Scientist: The target is restriction endonuclease subunit S from Levilactobacillus, possibly just one domain of it: MGELYQVYSGQTPSKKDLKNYSSFGTPWIRTTELNNYEIIGANIFLSNNGVKNLRVLKKNSVLLAMYGGLSQIGRTGILTFSATINQALSAFEPNSSIDPYFLLAALNTRVSEWRPLAASSRKDPNITKSDVENFILSYPNLEEQIIISKIYKSFSEAIVANERCPYPAKQNAK

The starting minibinder is: MSEEEREELYRRVRRLVRIAEELQDEGPDEEDEERFHEDFRDLLEEFGRERVERALTKVLFERRMGKKSDYFVIR

The two are predicted to dock like this:
Amino acid sequence: MGELYQVYSGQTPSKKDLKNYSSFGTPWIRTTELNNYEIIGANIFLSNNGVKNLRVLKKNSVLLAMYGGLSQIGRTGILTFSATINQALSAFEPNSSIDPYFLLAALNTRVSEWRPLAASSRKDPNITKSDVENFILSYPNLEEQIIISKIYKSFSEAIVANERCPYPAKQNAK
Amino acid sequence: MSEEEREELYRRVRRLVRIAEELQDEGPDEEDEERFHEDFRDLLEEFGRERVERALTKVLFERRMGKKSDYFVIR
Repeated sequence: MGELYQVYSGQTPSKKDLKNYSSFGTPWIRTTELNNYEIIGANIFLSNNGVKNLRVLKKNSVLLAMYGGLSQIGRTGILTFSATINQALSAFEPNSSIDPYFLLAALNTRVSEWRPLAASSRKDPNITKSDVENFILSYPNLEEQIIISKIYKSFSEAIVANERCPYPAKQNAK
Repeated sequence: MSEEEREELYRRVRRLVRIAEELQDEGPDEEDEERFHEDFRDLLEEFGRERVERALTKVLFERRMGKKSDYFVIR
């Protein structure tokens, strides 16, 4: 992964300095916003002061949780807007070699591979930025990546539609 | 989940992945799209989101990545 991406991890601006936070600021994403698919909103926003030591990530950046216990490590999301992130996340900004939805799907398919790394003799289970950088990605040409991404998105959008409306798609008959 | 239930989940998931592939290759088909969504909703009700999601991504990657001879691996 480190050869394909400049892997980035963020920060938590001091919560004691309330000037770092603003309702009208830049979105700041934490593990709690990760749902393994599209991130469509944020709960916390940073002021210009809070953002000063952070990278503002592009739309379609893929996020990966490095902390939060074995149940949360390996959770993903993809940004649908520009945002900052905390230190618990790694980010992969879009590039010309890897379709971002292909990466999202690939990481979600391989989530179990993080557990052995996190369960090593560390005091608190986590994966490191180095573990993420050394993760080996197998990928086809971009045309095939796009086919995979489109099929993956059709499944994911059908899941979202089912959660919003659990009834059958057609209820127009009596 | 029993072995029989797992086999049924994956059998139905393989069918859904094939329909999705056909819709990509052959273009939109209203009957196939309706069947896909109906069958997918039934799976979600029977097995839950997590199990269905995991099976779908696994089957998709097994079909698309296992059949390709021209893919790349980097560290």

Colleague: The structures and binding effects we discuss may be plausible, but all are computed rather than measured.

Scientist: What happens with F61→Y, I74→F and R75→L in the binder?

Colleague: Computed binding goes down sharply. In helix 3, F61 nestles among target F102, A105, A106, T109 and I148, whereas tyrosine finds no lasting contact, perhaps because its hydroxyl suits that mostly nonpolar patch poorly. In the tail, F74 keeps target Y139 but loses E3, L4 and the backbone hydrogen bond to L137, while L75 gives up target I136. The starting design remains the template.

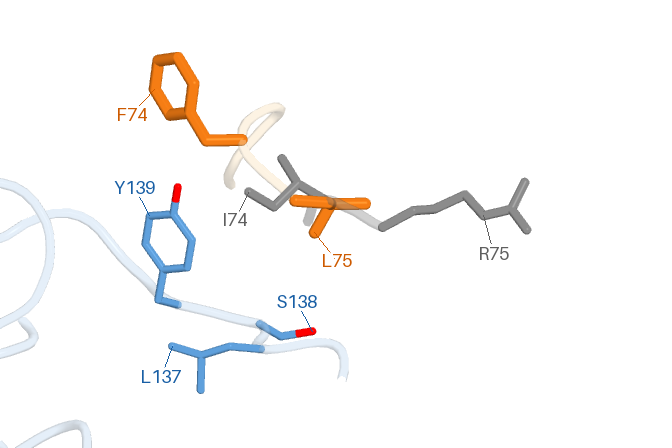
Binder R75→L and I74→F near target L137, S138 and Y139, with old side chains gray, new ones orange and target residues blue. Only one of the repeated predictions is pictured each time, with dashes for its possible hydrogen bonds; the text goes by what most predictions agree on, which may be fewer bonds.

Scientist: And Q24→S, R64→M and F72→V?

Colleague: The modelled interaction gets much weaker. Binder R64, in helix 3, forms a salt bridge with target E144. Uncharged methionine cannot, and reaches toward target F102, A105 and A106 instead. S24, in helix 1, retains target K150 but loses I151, while V72 preserves the tail's contacts with target Y139.

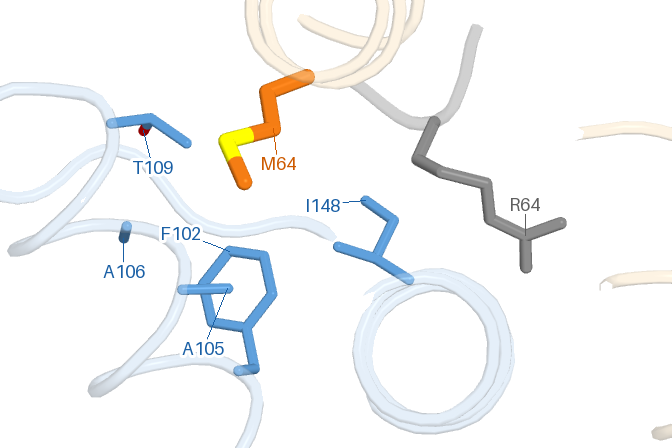
Binder R64→M with target F102, A105, A106, T109 and I148.

Scientist: How about E45→D, R64→K and V73→K?

Colleague: That mutant is computed to be strongly unfavorable. K64 lies against target I147 and I148 without bridging to E144, so positive charge alone may not replace arginine's longer reach and forked tip. K73 loosens the tail's contact with target S138, and D45, in helix 2, only grazes the target.

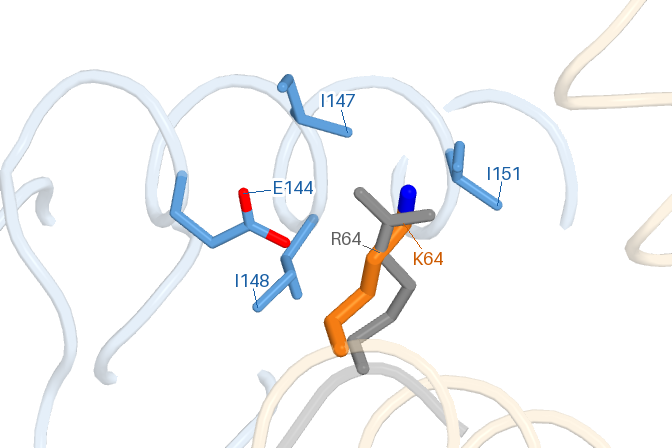
Binder R64→K beside target E144, I147, I148 and I151.

Scientist: What do L16→Y, R49→V and R64→H do?

Colleague: They bring a large drop in computed binding. H64 hydrogen-bonds to target E144, but the salt bridge is gone. V49, in helix 3, keeps target I159 while forfeiting arginine's salt bridge to E163. Position 16 skims target F155 before and after, and binder V17 and A20 lose touch with that ring.

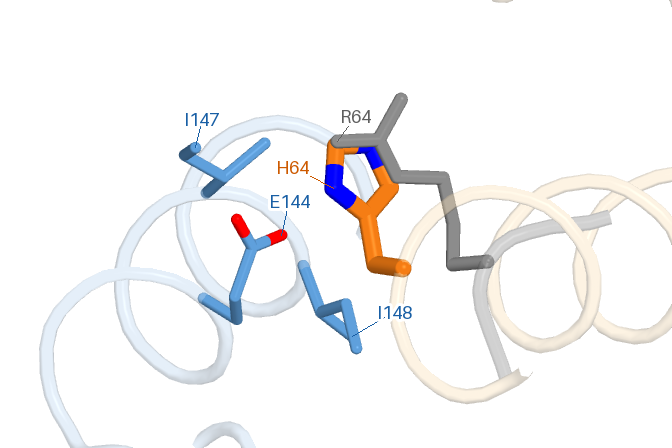
Binder R64→H with target E144, I147 and I148.

Scientist: Suppose the mutations are R41→P and R64→Y.

Colleague: The modelled interaction is far weaker. Y64 rests on target I147 and I148, again with no salt bridge. P41 loses arginine's hydrogen bond to target N162, and proline may also strain helix 2. Every replacement of R64 so far accompanies a large loss, which implicates the arginine, though none is tested alone.

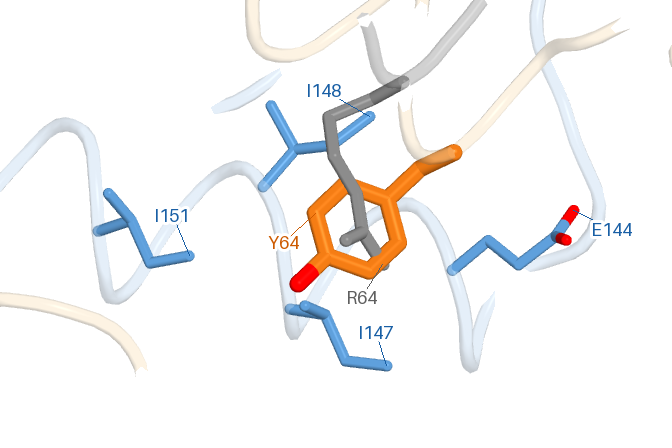
Binder R64→Y near target E144, I147, I148 and I151.

Scientist: What about L16→M, L60→F and F61→Y?

Colleague: Computed binding falls steeply, and the binder cannot be placed reliably, so the new contacts are unknown. In the template, L60 fits against target I148, I151 and Y152, with F61 next door, while L16 is peripheral. Enlarging both helix 3 residues might crowd the interface.

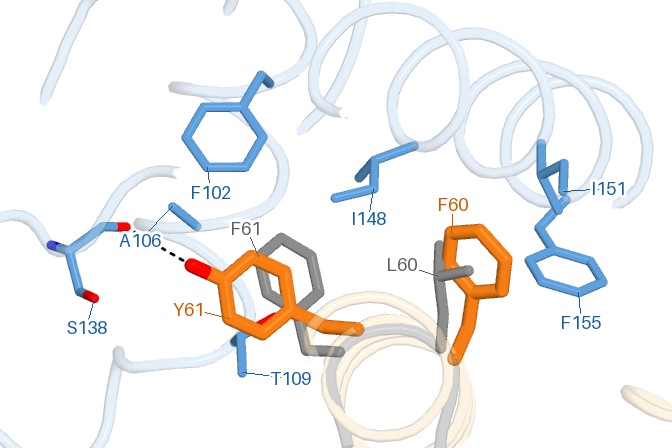
Binder F61→Y and L60→F with target residues including F102, A106, I148 and I151.

Scientist: How does the mutant with V17→L, L56→F and K68→E fare?

Colleague: Computed binding is essentially unchanged. L17, in helix 1, trades target F155 for I151, and F56, in helix 3, covers both where leucine meets only F155. E68 brings a loop's negative charge near target E144, which could offset any gain. The salt bridge from binder E34 to target K170 also disappears, with no evident net cost. We keep the template.

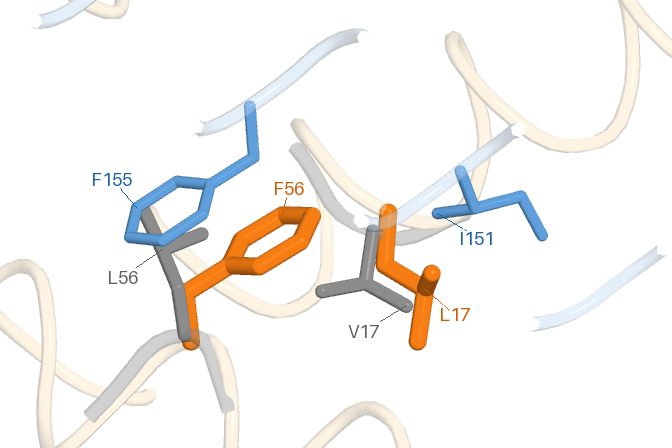
Binder L56→F and V17→L against target I151 and F155.

Scientist: And R49→Y with E53→W?

Colleague: The pair is computed to be unfavorable. In helix 3, W53 extends glutamate's contact with target I159 to Y152, F155 and S156. Y49 stays on I159 but loses the salt bridge to target E163. The added surface apparently doesn't repay that loss, or tryptophan itself fits awkwardly.

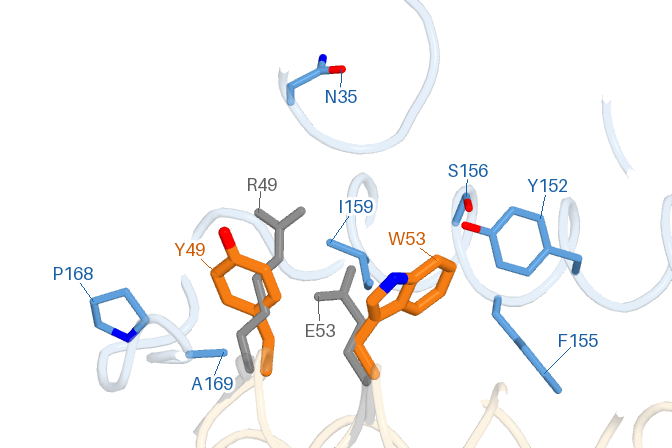
Binder R49→Y and E53→W with target residues including Y152, F155, S156 and I159.

Scientist: What comes of R41→M, F72→Y and R75→M?

Colleague: The modelled interaction stays about the same. M41 touches target N162 without arginine's hydrogen bond, Y72 stays on target Y139 without the backbone hydrogen bond, and M75 only brushes target I136. Those original contacts look dispensable, but the mutations aren't carried forward.

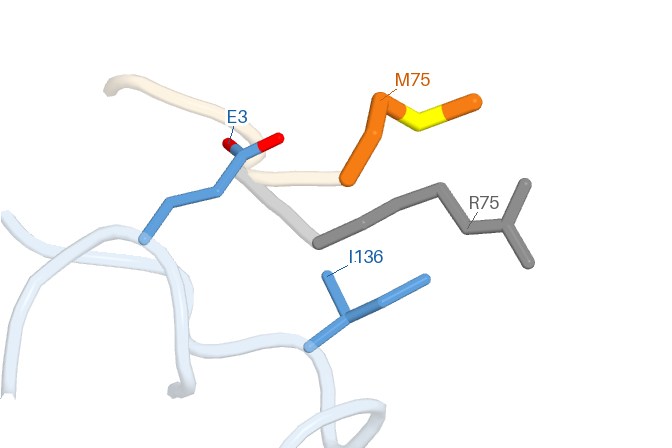
Binder R75→M near target E3 and I136.

Scientist: Take Q24→V, E34→A and F72→D.

Colleague: Their combined effect is computed to be neutral, so the template stands. V24 keeps target K150 and lets go of I151, which binder E21 now meets. A34 cannot bridge to target K170, and D72 hardly reaches target Y139. Neither that salt bridge nor the ring at 72 seems essential.

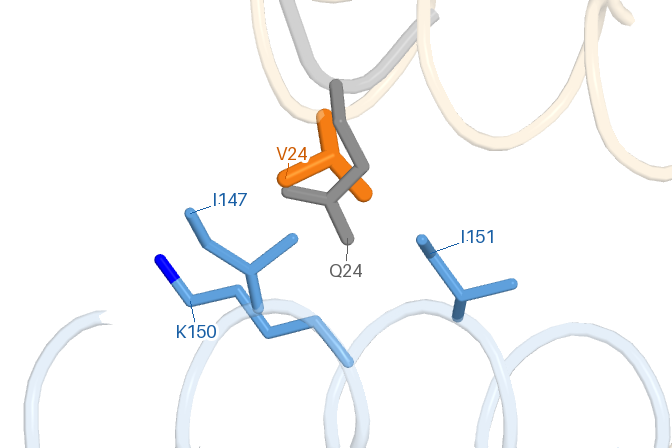
Binder Q24→V beside target I147, K150 and I151.

Scientist: What about L44→N, R64→V and V73→L?

Colleague: Computed binding goes down a long way, with no trustworthy model of the complex. In the template, L44 of helix 2 lies against target I159 and N162, and V73 against target S138. Polar asparagine may suit I159 poorly, and valine cannot reproduce R64's salt bridge, but both explanations are inferences.

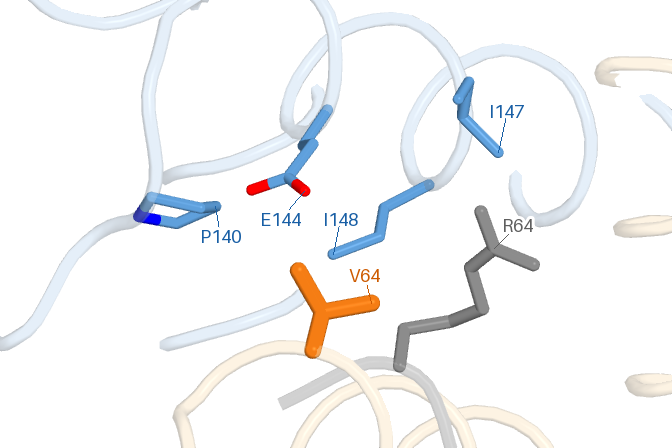
Binder R64→V with target P140, E144, I147 and I148.

Scientist: And L60→F together with I74→V?

Colleague: The modelled interaction weakens greatly, and the binder's position is again uncertain. Valine shortens the side chain that meets target E3, L4 and Y139. Both mutants carrying F60 lack a reliable placement, suggesting that a ring is too bulky beside target I148, I151 and Y152, though V74 may contribute.

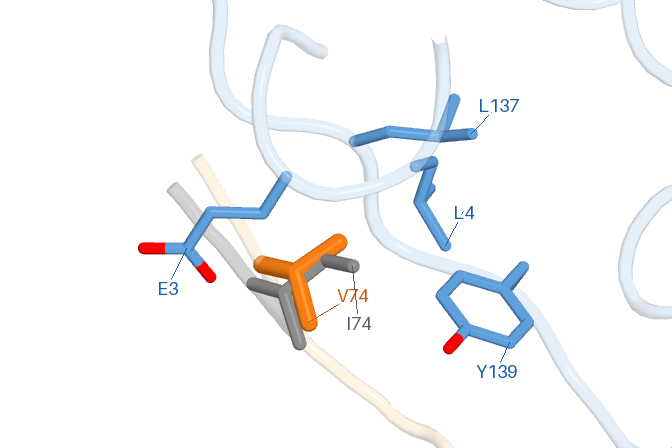
Binder I74→V near target E3, L4, L137 and Y139.

Scientist: How do Y71→H and R75→F compare with the template?

Colleague: Computed binding holds roughly level, and neither is kept. H71 loses tyrosine's contact with target P140, while F75 leans on target I136 as arginine does. The binder's last residue apparently needs no positive side chain.

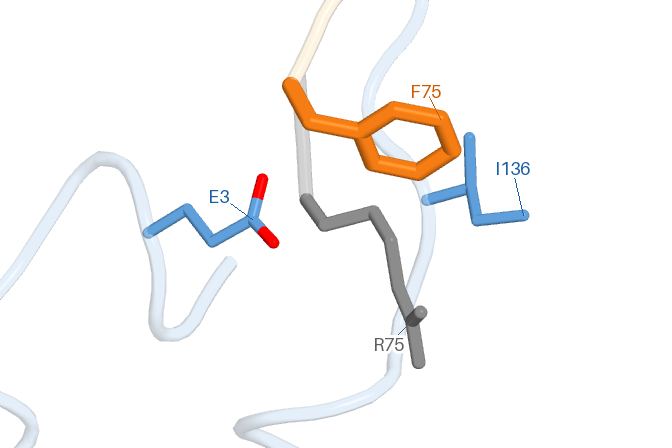
Binder R75→F with target E3 and I136.

Scientist: What do E53→M and F72→I give?

Colleague: There is little change in the modelled interaction, so the template stays. M53 adds target F155 to its contact with I159, while I72 loses the backbone hydrogen bond and only skirts target Y139. A gain and a loss could cancel, or both could be minor.

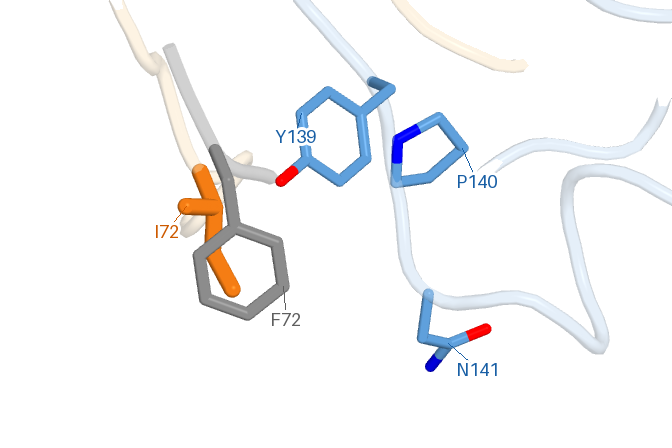
Binder F72→I near target Y139, P140 and N141.

Scientist: What about F36→Y and D39→L?

Colleague: Computed binding goes up. Both sit in helix 2. Y36 keeps phenylalanine's contact with target F155 and adds hydrogen bonds to the S154 side chain and the backbone of S154 and F155. Binder L60 also gains F155, and E34 loses its salt bridge. Position 39 has no persistent target contact either way, so the new hydroxyl is the likelier cause, although L39 could help by stabilizing the helix. This mutant becomes the template.

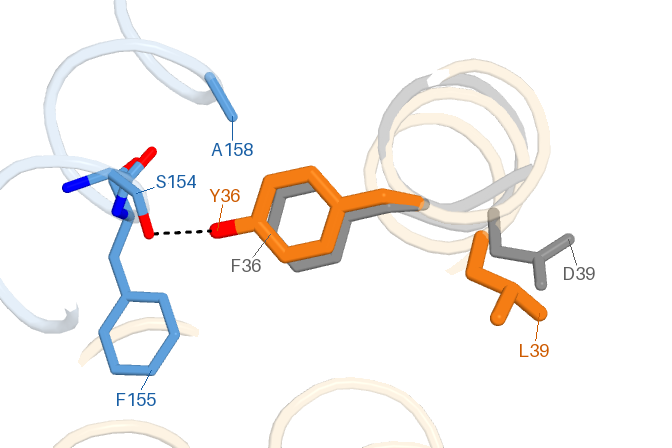
Binder F36→Y and D39→L with target S154, F155 and A158.

Scientist: And F40→Y with L56→A on that template?

Colleague: Together they are computed to make little difference. Y40, in helix 2, keeps target F155, A158 and I159 and adds a hydrogen bond to the F155 backbone, while the smaller A56 still touches F155. The binder shifts, however, and its tail loses the backbone hydrogen bonds to target L137 and Y139. An added hydrogen bond evidently guarantees no net gain, and the template is retained.

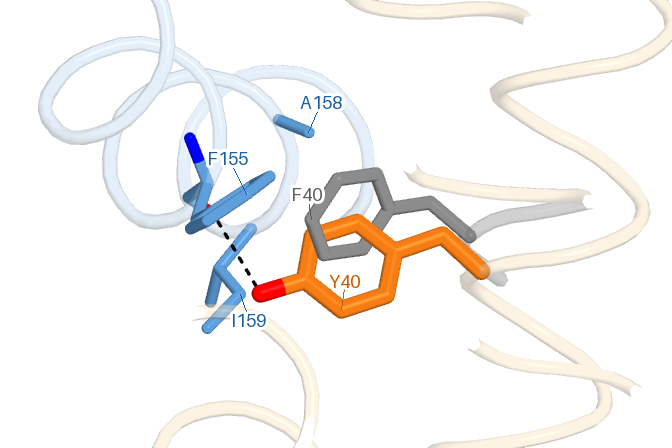
Binder F40→Y against target F155, A158 and I159.

Scientist: What happens with Q24→V, F40→M and D70→L?

Colleague: The modelled interaction gets stronger. V24 touches target K150 and I151 just as glutamine does, and M40 keeps target F155, A158 and I159. L70 gives up aspartate's faint loop contacts around target P140, and the tail's backbone hydrogen bonds to L137 and Y139 are lost. The contacts don't explain the gain. Flexible methionine might fit more comfortably, but no mutation can be credited individually. All three are kept.

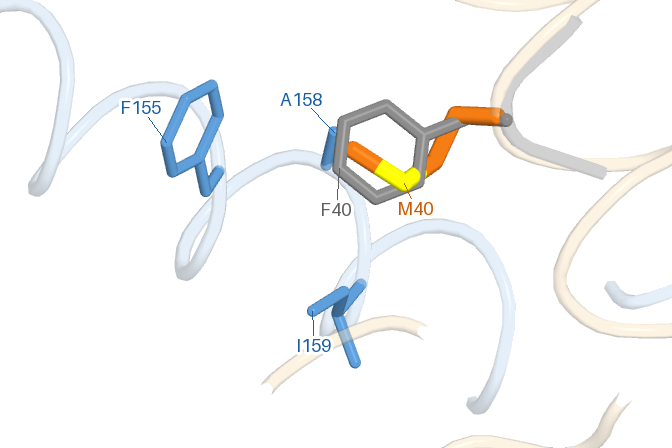
Binder F40→M against target F155, A158 and I159.

Scientist: Which design comes out best overall?

Colleague: That last mutant, which carries Q24→V, F36→Y, D39→L, F40→M and D70→L. Its computed binding exceeds the starting design's, and its interface is predicted with confidence. The sequence is: MSEEEREELYRRVRRLVRIAEELVDEGPDEEDEERYHELMRDLLEEFGRERVERALTKVLFERRMGKKSLYFVIR

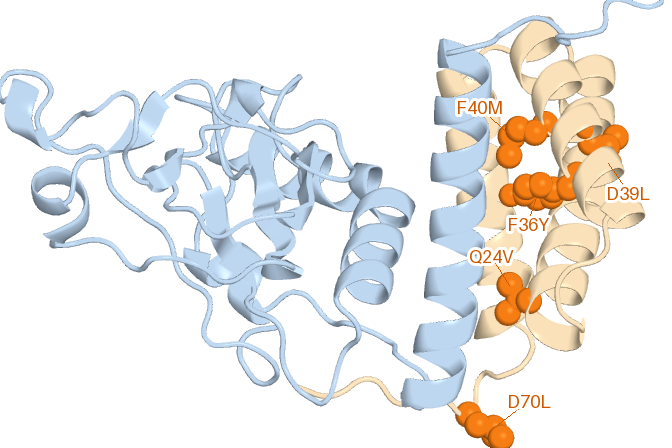
The final complex, with the target pale blue, the binder pale orange and side chains that differ from the start as orange spheres.

Scientist: So what does this target want from a binder?

Colleague: The predictions favor nonpolar side chains along the target helix bearing I148, I151, Y152, F155 and I159, with a few well-placed polar partners. On binder helix 3, that means leucine at 60, phenylalanine at 61 for the patch around target F102 and A106, and arginines at 64 and 49 for target E144 and E163. On helix 2, they favor tyrosine at 36 for hydrogen bonds around target S154, methionine or an aromatic ring at 40, and leucine at 44 against target I159.

Binder positions 24, 34, 56, 71, 72 and 75 look more forgiving. The tail's backbone hydrogen bonds seem optional, although both replacements of I74 occur in much weaker predicted binders. The predictions argue against replacing either salt-bridging arginine on helix 3, enlarging L60, adding a hydroxyl to F61 or putting proline in helix 2. Since the mutations always come in groups, the preference at any single position remains an inference.